# Side-chain preferences of a helical minibinder against a bacterial globin

The site on this bacterial globin poses a problem of mixed chemistry. Its helices present leucine, methionine, valine and aromatic side chains, interspersed with histidines, hydroxyls and charged groups. A binder must cover the nonpolar surface without leaving polar groups cut off from both water and hydrogen-bonding partners. The variants ranked here derive from a 63-residue minibinder with two helices.

Target sequence: MGFFSKLFGKSSTAPSAPAPEAAEPPMSPEEIKLVQESWEKCVPIADKAAELFYGKLFELDPSLKPLFKSDITEQGKKLMTMITTAVRSLTKLDEIVPAVQAMGKRHAGYGVKDEHYDTVAAALLWTLGQGLGDEFTADCEAAWVKTYTLLATTMKDAAAS

Starting binder sequence: QSVKEMREDNQKETDELYDEYLKVKKLKEKGLDPDADKKLAALAVEITINQFKNVALLLLAAQ

The predicted pose of the binder on its target:
Amino acid sequence: MGFFSKLFGKSSTAPSAPAPEAAEPPMSPEEIKLVQESWEKCVPIADKAAELFYGKLFELDPSLKPLFKSDITEQGKKLMTMITTAVRSLTKLDEIVPAVQAMGKRHAGYGVKDEHYDTVAAALLWTLGQGLGDEFTADCEAAWVKTYTLLATTMKDAAAS
Amino acid sequence: QSVKEMREDNQKETDELYDEYLKVKKLKEKGLDPDADKKLAALAVEITINQFKNVALLLLAAQ
């Protein structure tokens, strides 16, 4: 048991829990509502939200900035549009998961570690906090963490062999 | 495969998915794909995750 057992203990030594059809508990209607309503408040300021997100990433690692230089505005618009479509579809997760799994074998994880995804999540959550202010409550934040985790887990489960 | 190559592959895959997203969106506007909403949702989820993965790969490469 190598490095990953030290980080997560040995809770996943069996093959990942036999594909429970809802691998994590499903998002409750209240959790979905928190995410959808908060995101709708960010949609009118999507360009600013993208700026905040990339700005936080560049604060965390300044060497990233030159890698996005020529495309960052267009990449930001694409990201905000894709998040919007994904969030609006959370109530249809049972239809989305099989479709994502059918695509996922072409997108294996390629050695990316959990800490890198944690950094991305932190920048996203910080951005939501800046955009929403007092409306980014602890419950709203927890619902967003669950959303990010379910999406990332769905992709990893679809790619795993 | 190097981290640089993995990031480039991920970006290429993301660009291809985005092109497919635009094609399905156009078919929806014309009423030509009865599964368009489901496809757009699935494509948006995967593109979002791949955009986050692209950042994660750049963070890995910067270490």

All structures and effects on binding are computed, not measured, and reflect how a structure prediction model judges the interface. Each design is made from and compared with the baseline, the best design up to that point. Mutated residues always belong to the binder, and the residues they contact belong to the target.

## 1. Ala44Leu and Ile49Phe

Both mutations lie in helix 2, where Ala44 touches target Met82 and Thr85, and Ile49 touches Leu151 and Met155. Predicted affinity falls sharply. The variant cannot be placed reliably, so its contacts are unknown. One or both larger side chains may crowd the interface.

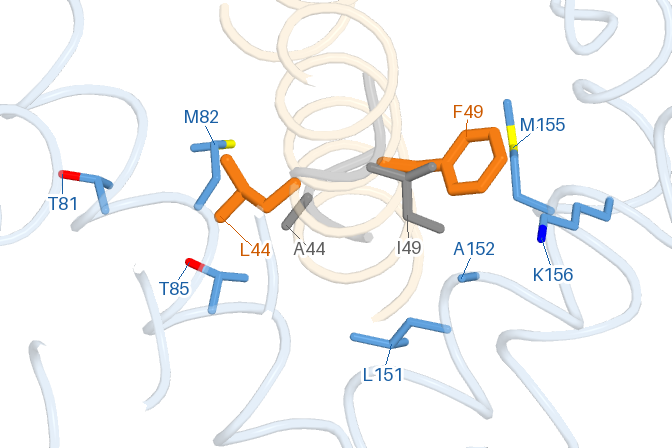
Ile49Phe and Ala44Leu overlaid on the earlier pose near target Met82, Thr85, Leu151 and Met155, with old side chains gray, new ones orange and target residues blue. Each close-up shows one of several predicted models, with close polar atoms joined by dashes; a bond that most other predictions lack is treated as absent in the text.

## 2. Val45Trp and Gln51Met

In helix 2, Val45 meets target Ala86, Ile96, Val100 and Leu151, while Gln51 meets Leu79. The pair is predicted to strengthen binding and enters the baseline.

Trp45 keeps the valine's partners, adds Leu90, Leu93 and Leu150, and hydrogen-bonds to Ser89 and the Ala86 backbone. Met51 extends along Gln75, Lys78 and Leu79. Greater nonpolar burial probably helps, although either mutation could be responsible.

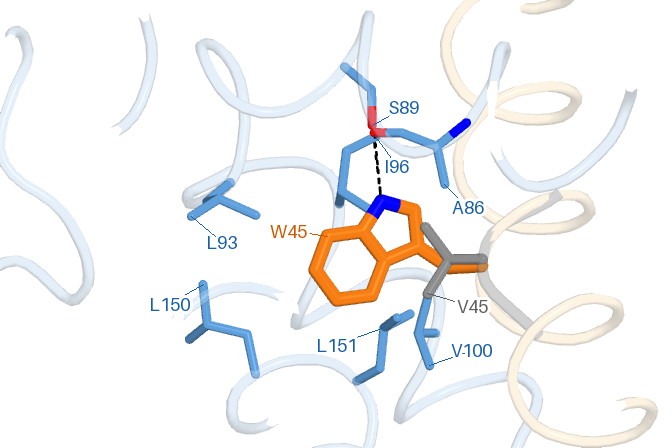
Val45Trp among target Ala86, Ser89, Leu93, Ile96 and Leu150.

## 3. Ile49Val and Leu57His

Ile49 rests against target Leu151 and Met155, and Leu57, farther along helix 2, against Val112. This design ranks lower.

Val49 retains its partners and adds Thr154, and His57 still meets Val112, so the contacts offer little explanation. A shorter side chain at 49 or a more polar one at 57 may cover nonpolar surface less well.

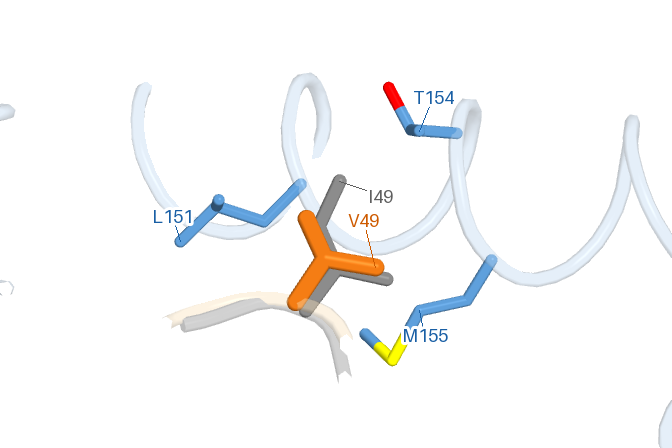
Ile49Val beside target Leu151, Thr154 and Met155.

## 4. Glu46Leu, Leu58Met and Leu60Ile

Along helix 2, Glu46 contacts target Met103, Leu58 contacts Leu67 and Phe68, and Leu60 contacts His116. Predicted affinity is essentially unchanged, and the baseline stands.

Leu46 adds Val100, Ile60 adds Val112, and Met58 keeps the same neighbors. Extra hydrophobic contacts alone do not appear to guarantee a gain.

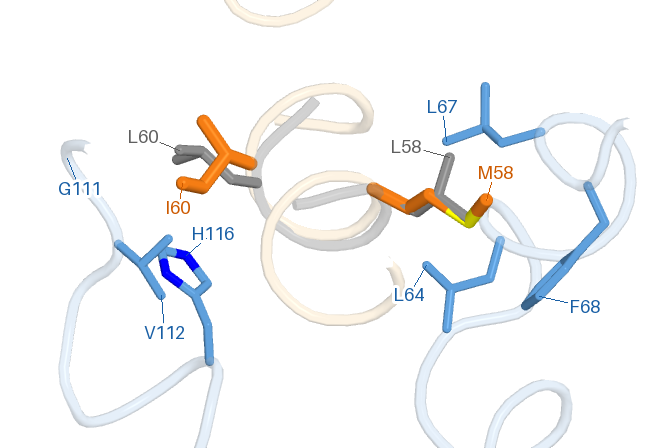
Leu60Ile and Leu58Met with target Leu67, Phe68, Val112 and His116.

## 5. Tyr21Val and Gln63Leu

Tyr21 in helix 1 lies against target Met82 and hydrogen-bonds to Thr85, while the C-terminal Gln63 hydrogen-bonds to His116. The design underperforms greatly in silico and yields no dependable bound structure. Neither new side chain can form hydrogen bonds, and valine lacks the ring's reach, so losses at either site could contribute.

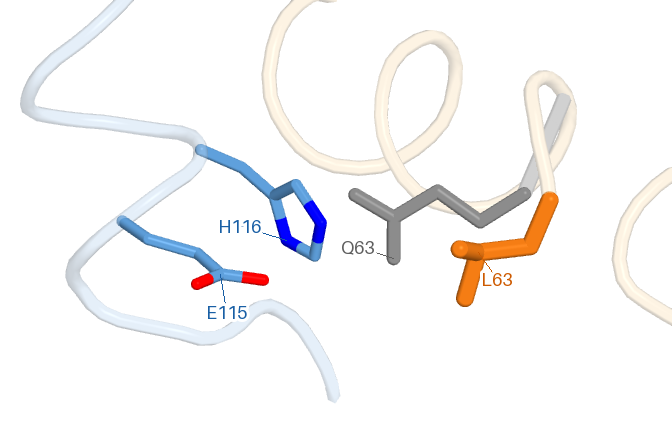
Gln63Leu overlaid on the earlier pose near target Glu115 and His116.

## 6. Glu13Pro, Lys39Arg and Gln63Phe

Glu13 in helix 1 touches target Arg106 and hydrogen-bonds to His107. Lys39 in helix 2 has no consistent partner, and Gln63 bonds to His116. Together the mutations are predicted to weaken binding severely.

Pro13 and Arg39 make no stable contact, and Phe63 only grazes His116. The lost hydrogen bonds may matter, and proline, which lacks a backbone NH, may also distort helix 1.

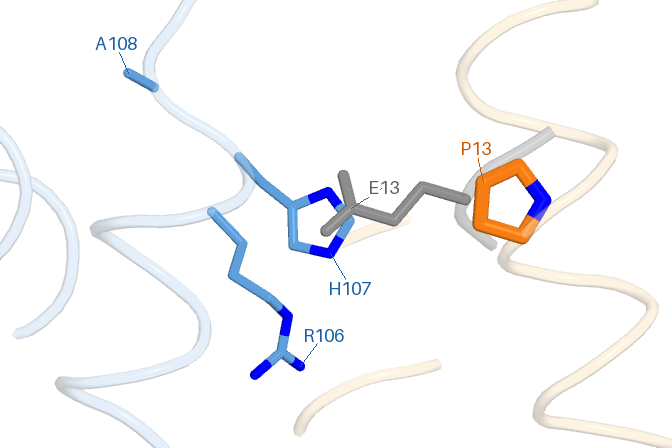
Glu13Pro near target Arg106, His107 and Ala108.

## 7. Glu46Arg, Val55Lys and Leu59His

In helix 2, Glu46 touches target Met103, Val55 touches Leu57 and Val120, and Leu59 sits among Asp61, Leu64, His116 and Thr119. The variant ranks far lower.

Arg46 stays on Met103, and Lys55 lies against target Phe53, Tyr54 and Leu57. His59 hydrogen-bonds to Asp61 but leaves Leu64 and Thr119. Placing a lysine charge among hydrophobic residues is a plausible cost, though it is not tested alone.

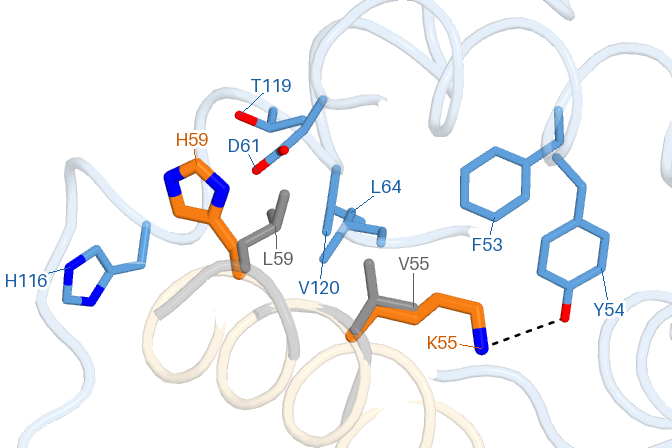
Leu59His and Val55Lys among target Phe53, Tyr54, Asp61, Leu64 and His116.

## 8. Ala41Leu and Glu46Asp

Ala41 in helix 2 contacts target Ile96, and Glu46 contacts Met103. Predicted affinity falls.

Leu41 adds Ser89, while Asp46 trades Met103 for a salt bridge with Arg106. That bridge may not repay the lost packing and aspartate's poor helix propensity, or leucine may fit awkwardly at 41.

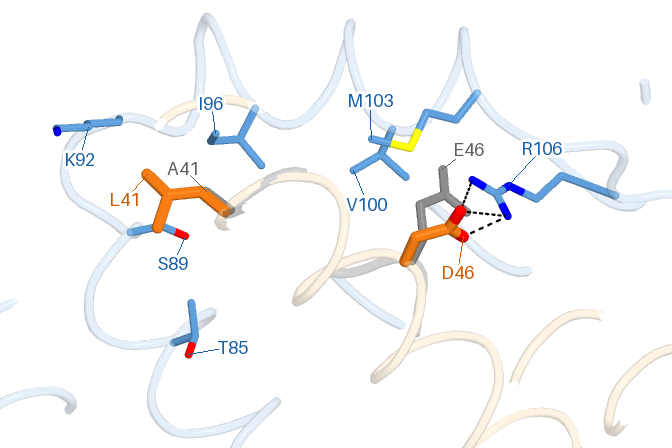
Glu46Asp and Ala41Leu with target Ser89, Ile96, Met103 and Arg106.

## 9. Asn54Ile and Val55Ile

Asn54 in helix 2 has no regular partner, and Val55 lies against target Leu57 and Val120. This design outperforms the baseline in silico and replaces it.

Ile55 additionally reaches target Phe53, which binder Phe52 relinquishes, while Ile54 remains unengaged. The extra carbon at 55 may improve the fit, and replacing asparagine may stabilize the helix.

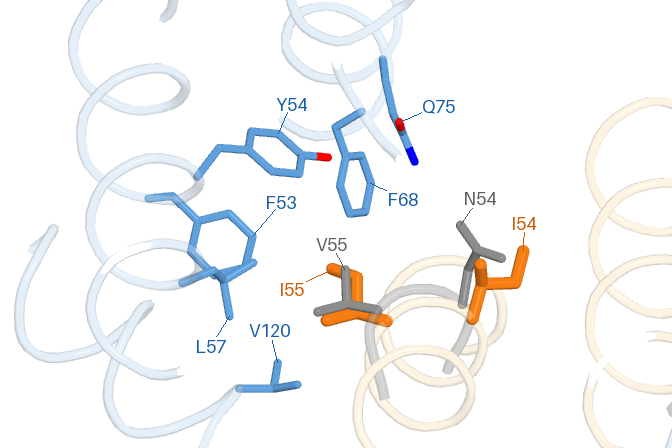
Val55Ile and Asn54Ile near target Phe53, Leu57, Phe68 and Val120.

## 10. Lys25Glu, Thr48Ile and Leu58Ala

Lys25 in helix 1 makes no lasting contact. In helix 2, Thr48 touches target Leu151, and Leu58 touches Leu67 and Phe68. The combination is predicted to boost binding, and all three mutations are carried forward.

Ile48 spans Met82, Ile83 and Leu151, Ala58 keeps only Phe68, and Glu25 gains no partner. Exchanging a hydroxyl for more hydrocarbon at 48 suits those nonpolar neighbors and may explain the gain, but its share is not isolated.

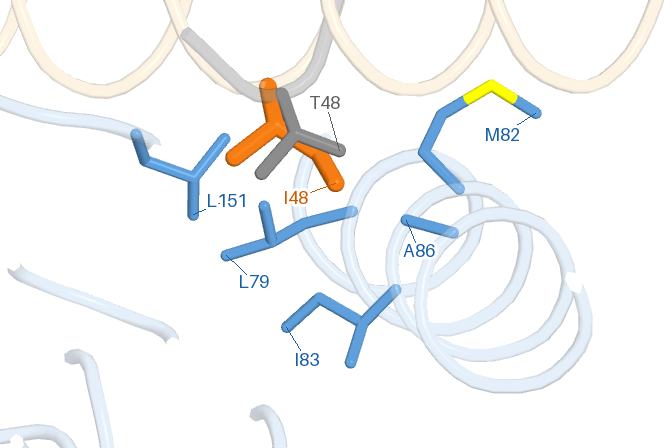
Thr48Ile among target Leu79, Met82, Ile83 and Leu151.

## 11. Ile48Gln and Ala58Trp

Ile48 now meets target Met82, Ile83 and Leu151, and Ala58 meets Phe68. The mutations are predicted to diminish binding.

Gln48 keeps Ile83 and hydrogen-bonds to Tyr148 but loses Met82 and Leu151, while Trp58 covers Leu67 and Phe68. The new bond may not offset the cost of burying an amide, and tryptophan's bulk could also contribute.

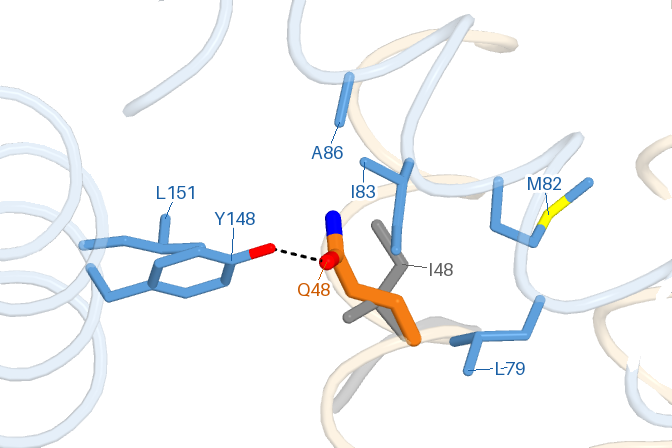
Ile48Gln with target Met82, Ile83, Tyr148 and Leu151.

## 12. Trp45Tyr, Ala58Val and Leu60Tyr

Trp45 occupies the hydrophobic pocket around target Ile96 and bonds to Ser89. Ala58 touches Phe68, and Leu60 touches Gly111, Val112 and His116. The design ranks lower.

Tyr45 bonds to the Ala86 backbone but loses Ser89, Val100 and Leu150. Val58 shifts to Leu64 and Leu67, and Tyr60 retains only His116. A poorer fit of either tyrosine, or of the branched valine, could account for the decline.

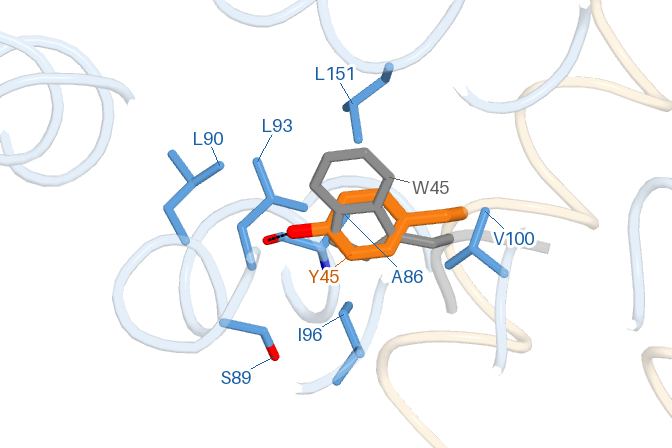
Trp45Tyr among target Ala86, Ser89, Leu93, Ile96 and Val100.

## 13. Asn10Ser and Leu40Lys

Asn10 in helix 1 brushes target His107 and Ala108, and Leu40 in helix 2 brushes Thr85. Predicted affinity holds about level, and neither mutation is kept.

Ser10 has no persistent contact, and Lys40 remains marginal at Thr85. Both positions seem peripheral enough to tolerate these changes.

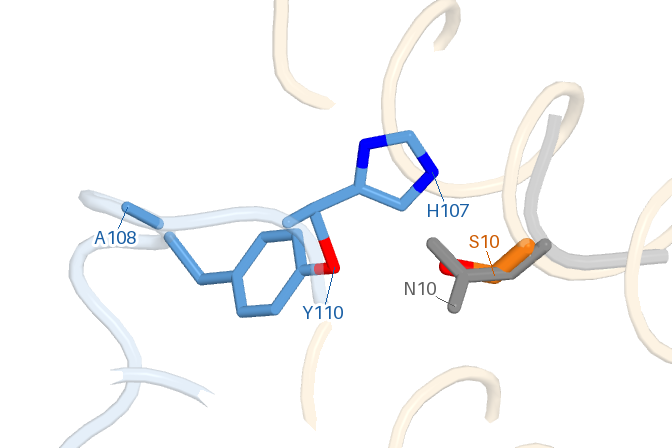
Asn10Ser near target His107, Ala108 and Tyr110.

## 14. Glu46Gln and Lys53Val

In this baseline, Glu46 only skims target Val100, Met103 and Lys105, while Lys53 in helix 2 hydrogen-bonds to the His107 backbone. The variant ranks about equally and is not adopted.

Gln46 contacts Ala99 and Met103, and Val53 settles against His107, Tyr110 and Tyr117. This packing, with new polar contacts from binder Asn10 and Glu13, may balance the lost bond.

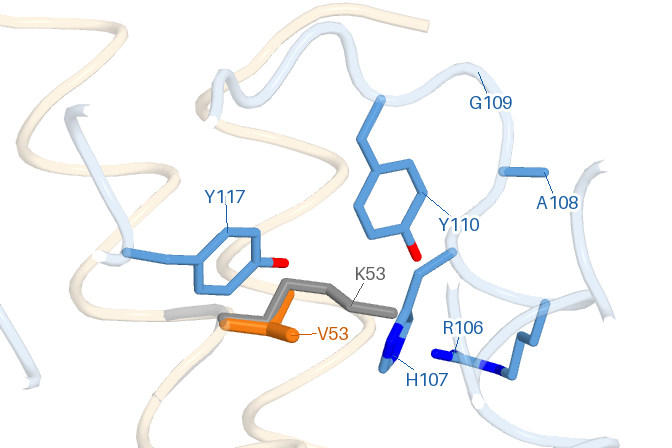
Lys53Val beside target His107, Tyr110 and Tyr117.

## 15. Trp45Val and Leu59Met

Trp45 contacts target Ala86, Ser89, Leu93, Ile96, Val100, Leu150 and Leu151, and Leu59 contacts Asp61, Leu64, His116 and Thr119. The design performs comparably in silico, leaving the baseline in place.

Val45 keeps only Ile96 and Val100, and Met59 loses Asp61. The reduced contacts do not explain the tie. Tryptophan may contribute less than its footprint suggests, or methionine may compensate.

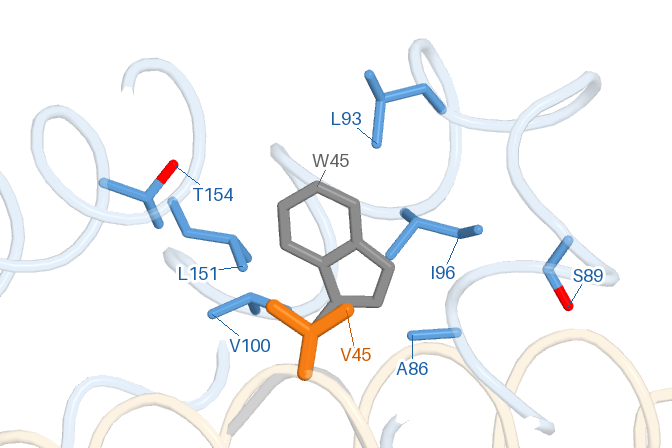
Trp45Val among target Ala86, Ser89, Ile96, Val100 and Leu151.

## 16. Asp9Gln and Gln11Tyr

In helix 1, Asp9 touches target His107, and Gln11 lightly meets Gln75. Binding is predicted to stay much the same, so the baseline is retained.

Gln9 leaves His107, Tyr11 reaches Lys69, and binder Asp15 gains a salt bridge with Lys78. These exchanges may cancel or simply carry little weight.

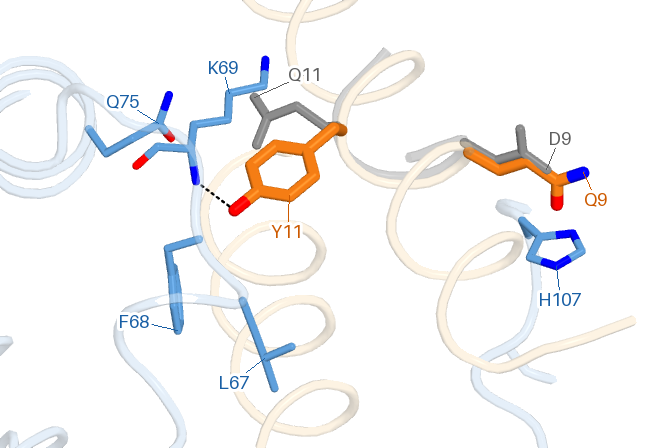
Gln11Tyr and Asp9Gln near target Lys69, Gln75 and His107.

## 17. Tyr18Glu and Ile47Leu

Tyr18 in helix 1 lies across target Lys78 and Met82, and Ile47 in helix 2 also touches Met82. Predicted affinity falls steeply.

Glu18 forms a salt bridge with Lys78 but leaves Met82, which Leu47 still contacts. Binder Tyr21 also loses its packing against Thr85. The charge pair is probably a poor substitute for the aromatic ring, although the altered branching at 47 may matter too.

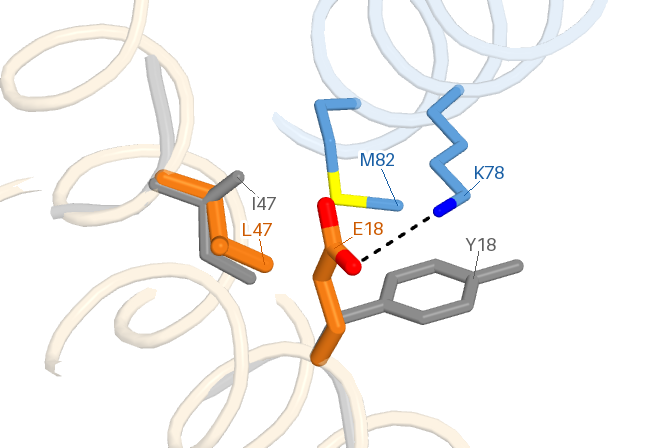
Tyr18Glu and Ile47Leu with target Lys78 and Met82.

## What the predictions favor

The best design overall is design 10, which ranks far higher than the start and has a confidently predicted interface. It carries Lys25Glu, Val45Trp, Thr48Ile, Gln51Met, Asn54Ile, Val55Ile and Leu58Ala.

Final binder sequence: QSVKEMREDNQKETDELYDEYLKVEKLKEKGLDPDADKKLAALAWEIIINMFKIIALALLAAQ

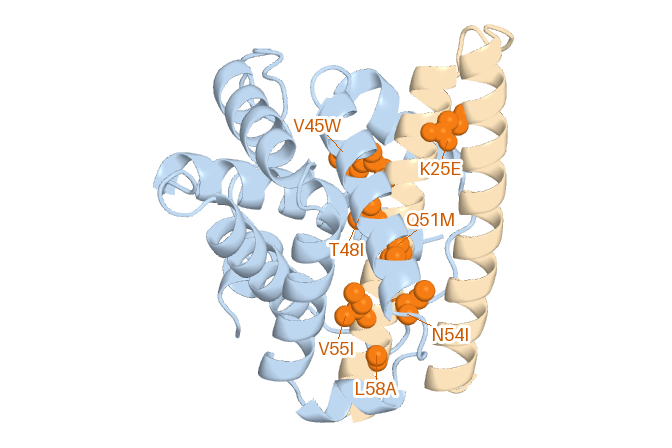
The final complex, with the target pale blue, the binder pale orange and side chains that differ from the start as orange spheres.

Because every design combines mutations, preferences at single positions are inferences. The predictions favor a hydrophobic face on binder helix 2: isoleucine at 48 against target Met82, Ile83 and Leu151, isoleucine at 49 against Met155, methionine at 51 along Leu79, and isoleucine at 55 against target Phe53, Leu57 and Val120. Binder Phe52, never varied, and leucines at 57, 59 and 60 extend this face, with alanines at 41, 44 and 58. Position 45 accepts tryptophan or, alongside binder Met59, valine, while 46 tolerates leucine or glutamine.

Around this core, the predictions favor keeping binder Tyr18 and Tyr21 over target Lys78, Met82 and Thr85, and a hydrogen-bonding residue at 63 near target His116. They disfavor designs that put proline in helix 1, enlarge 44 and 49 together, or place polar or charged side chains at 48, 55, 57 or 59. On this target, designs that trade nonpolar packing for a new salt bridge or hydrogen bond tend to rank lower.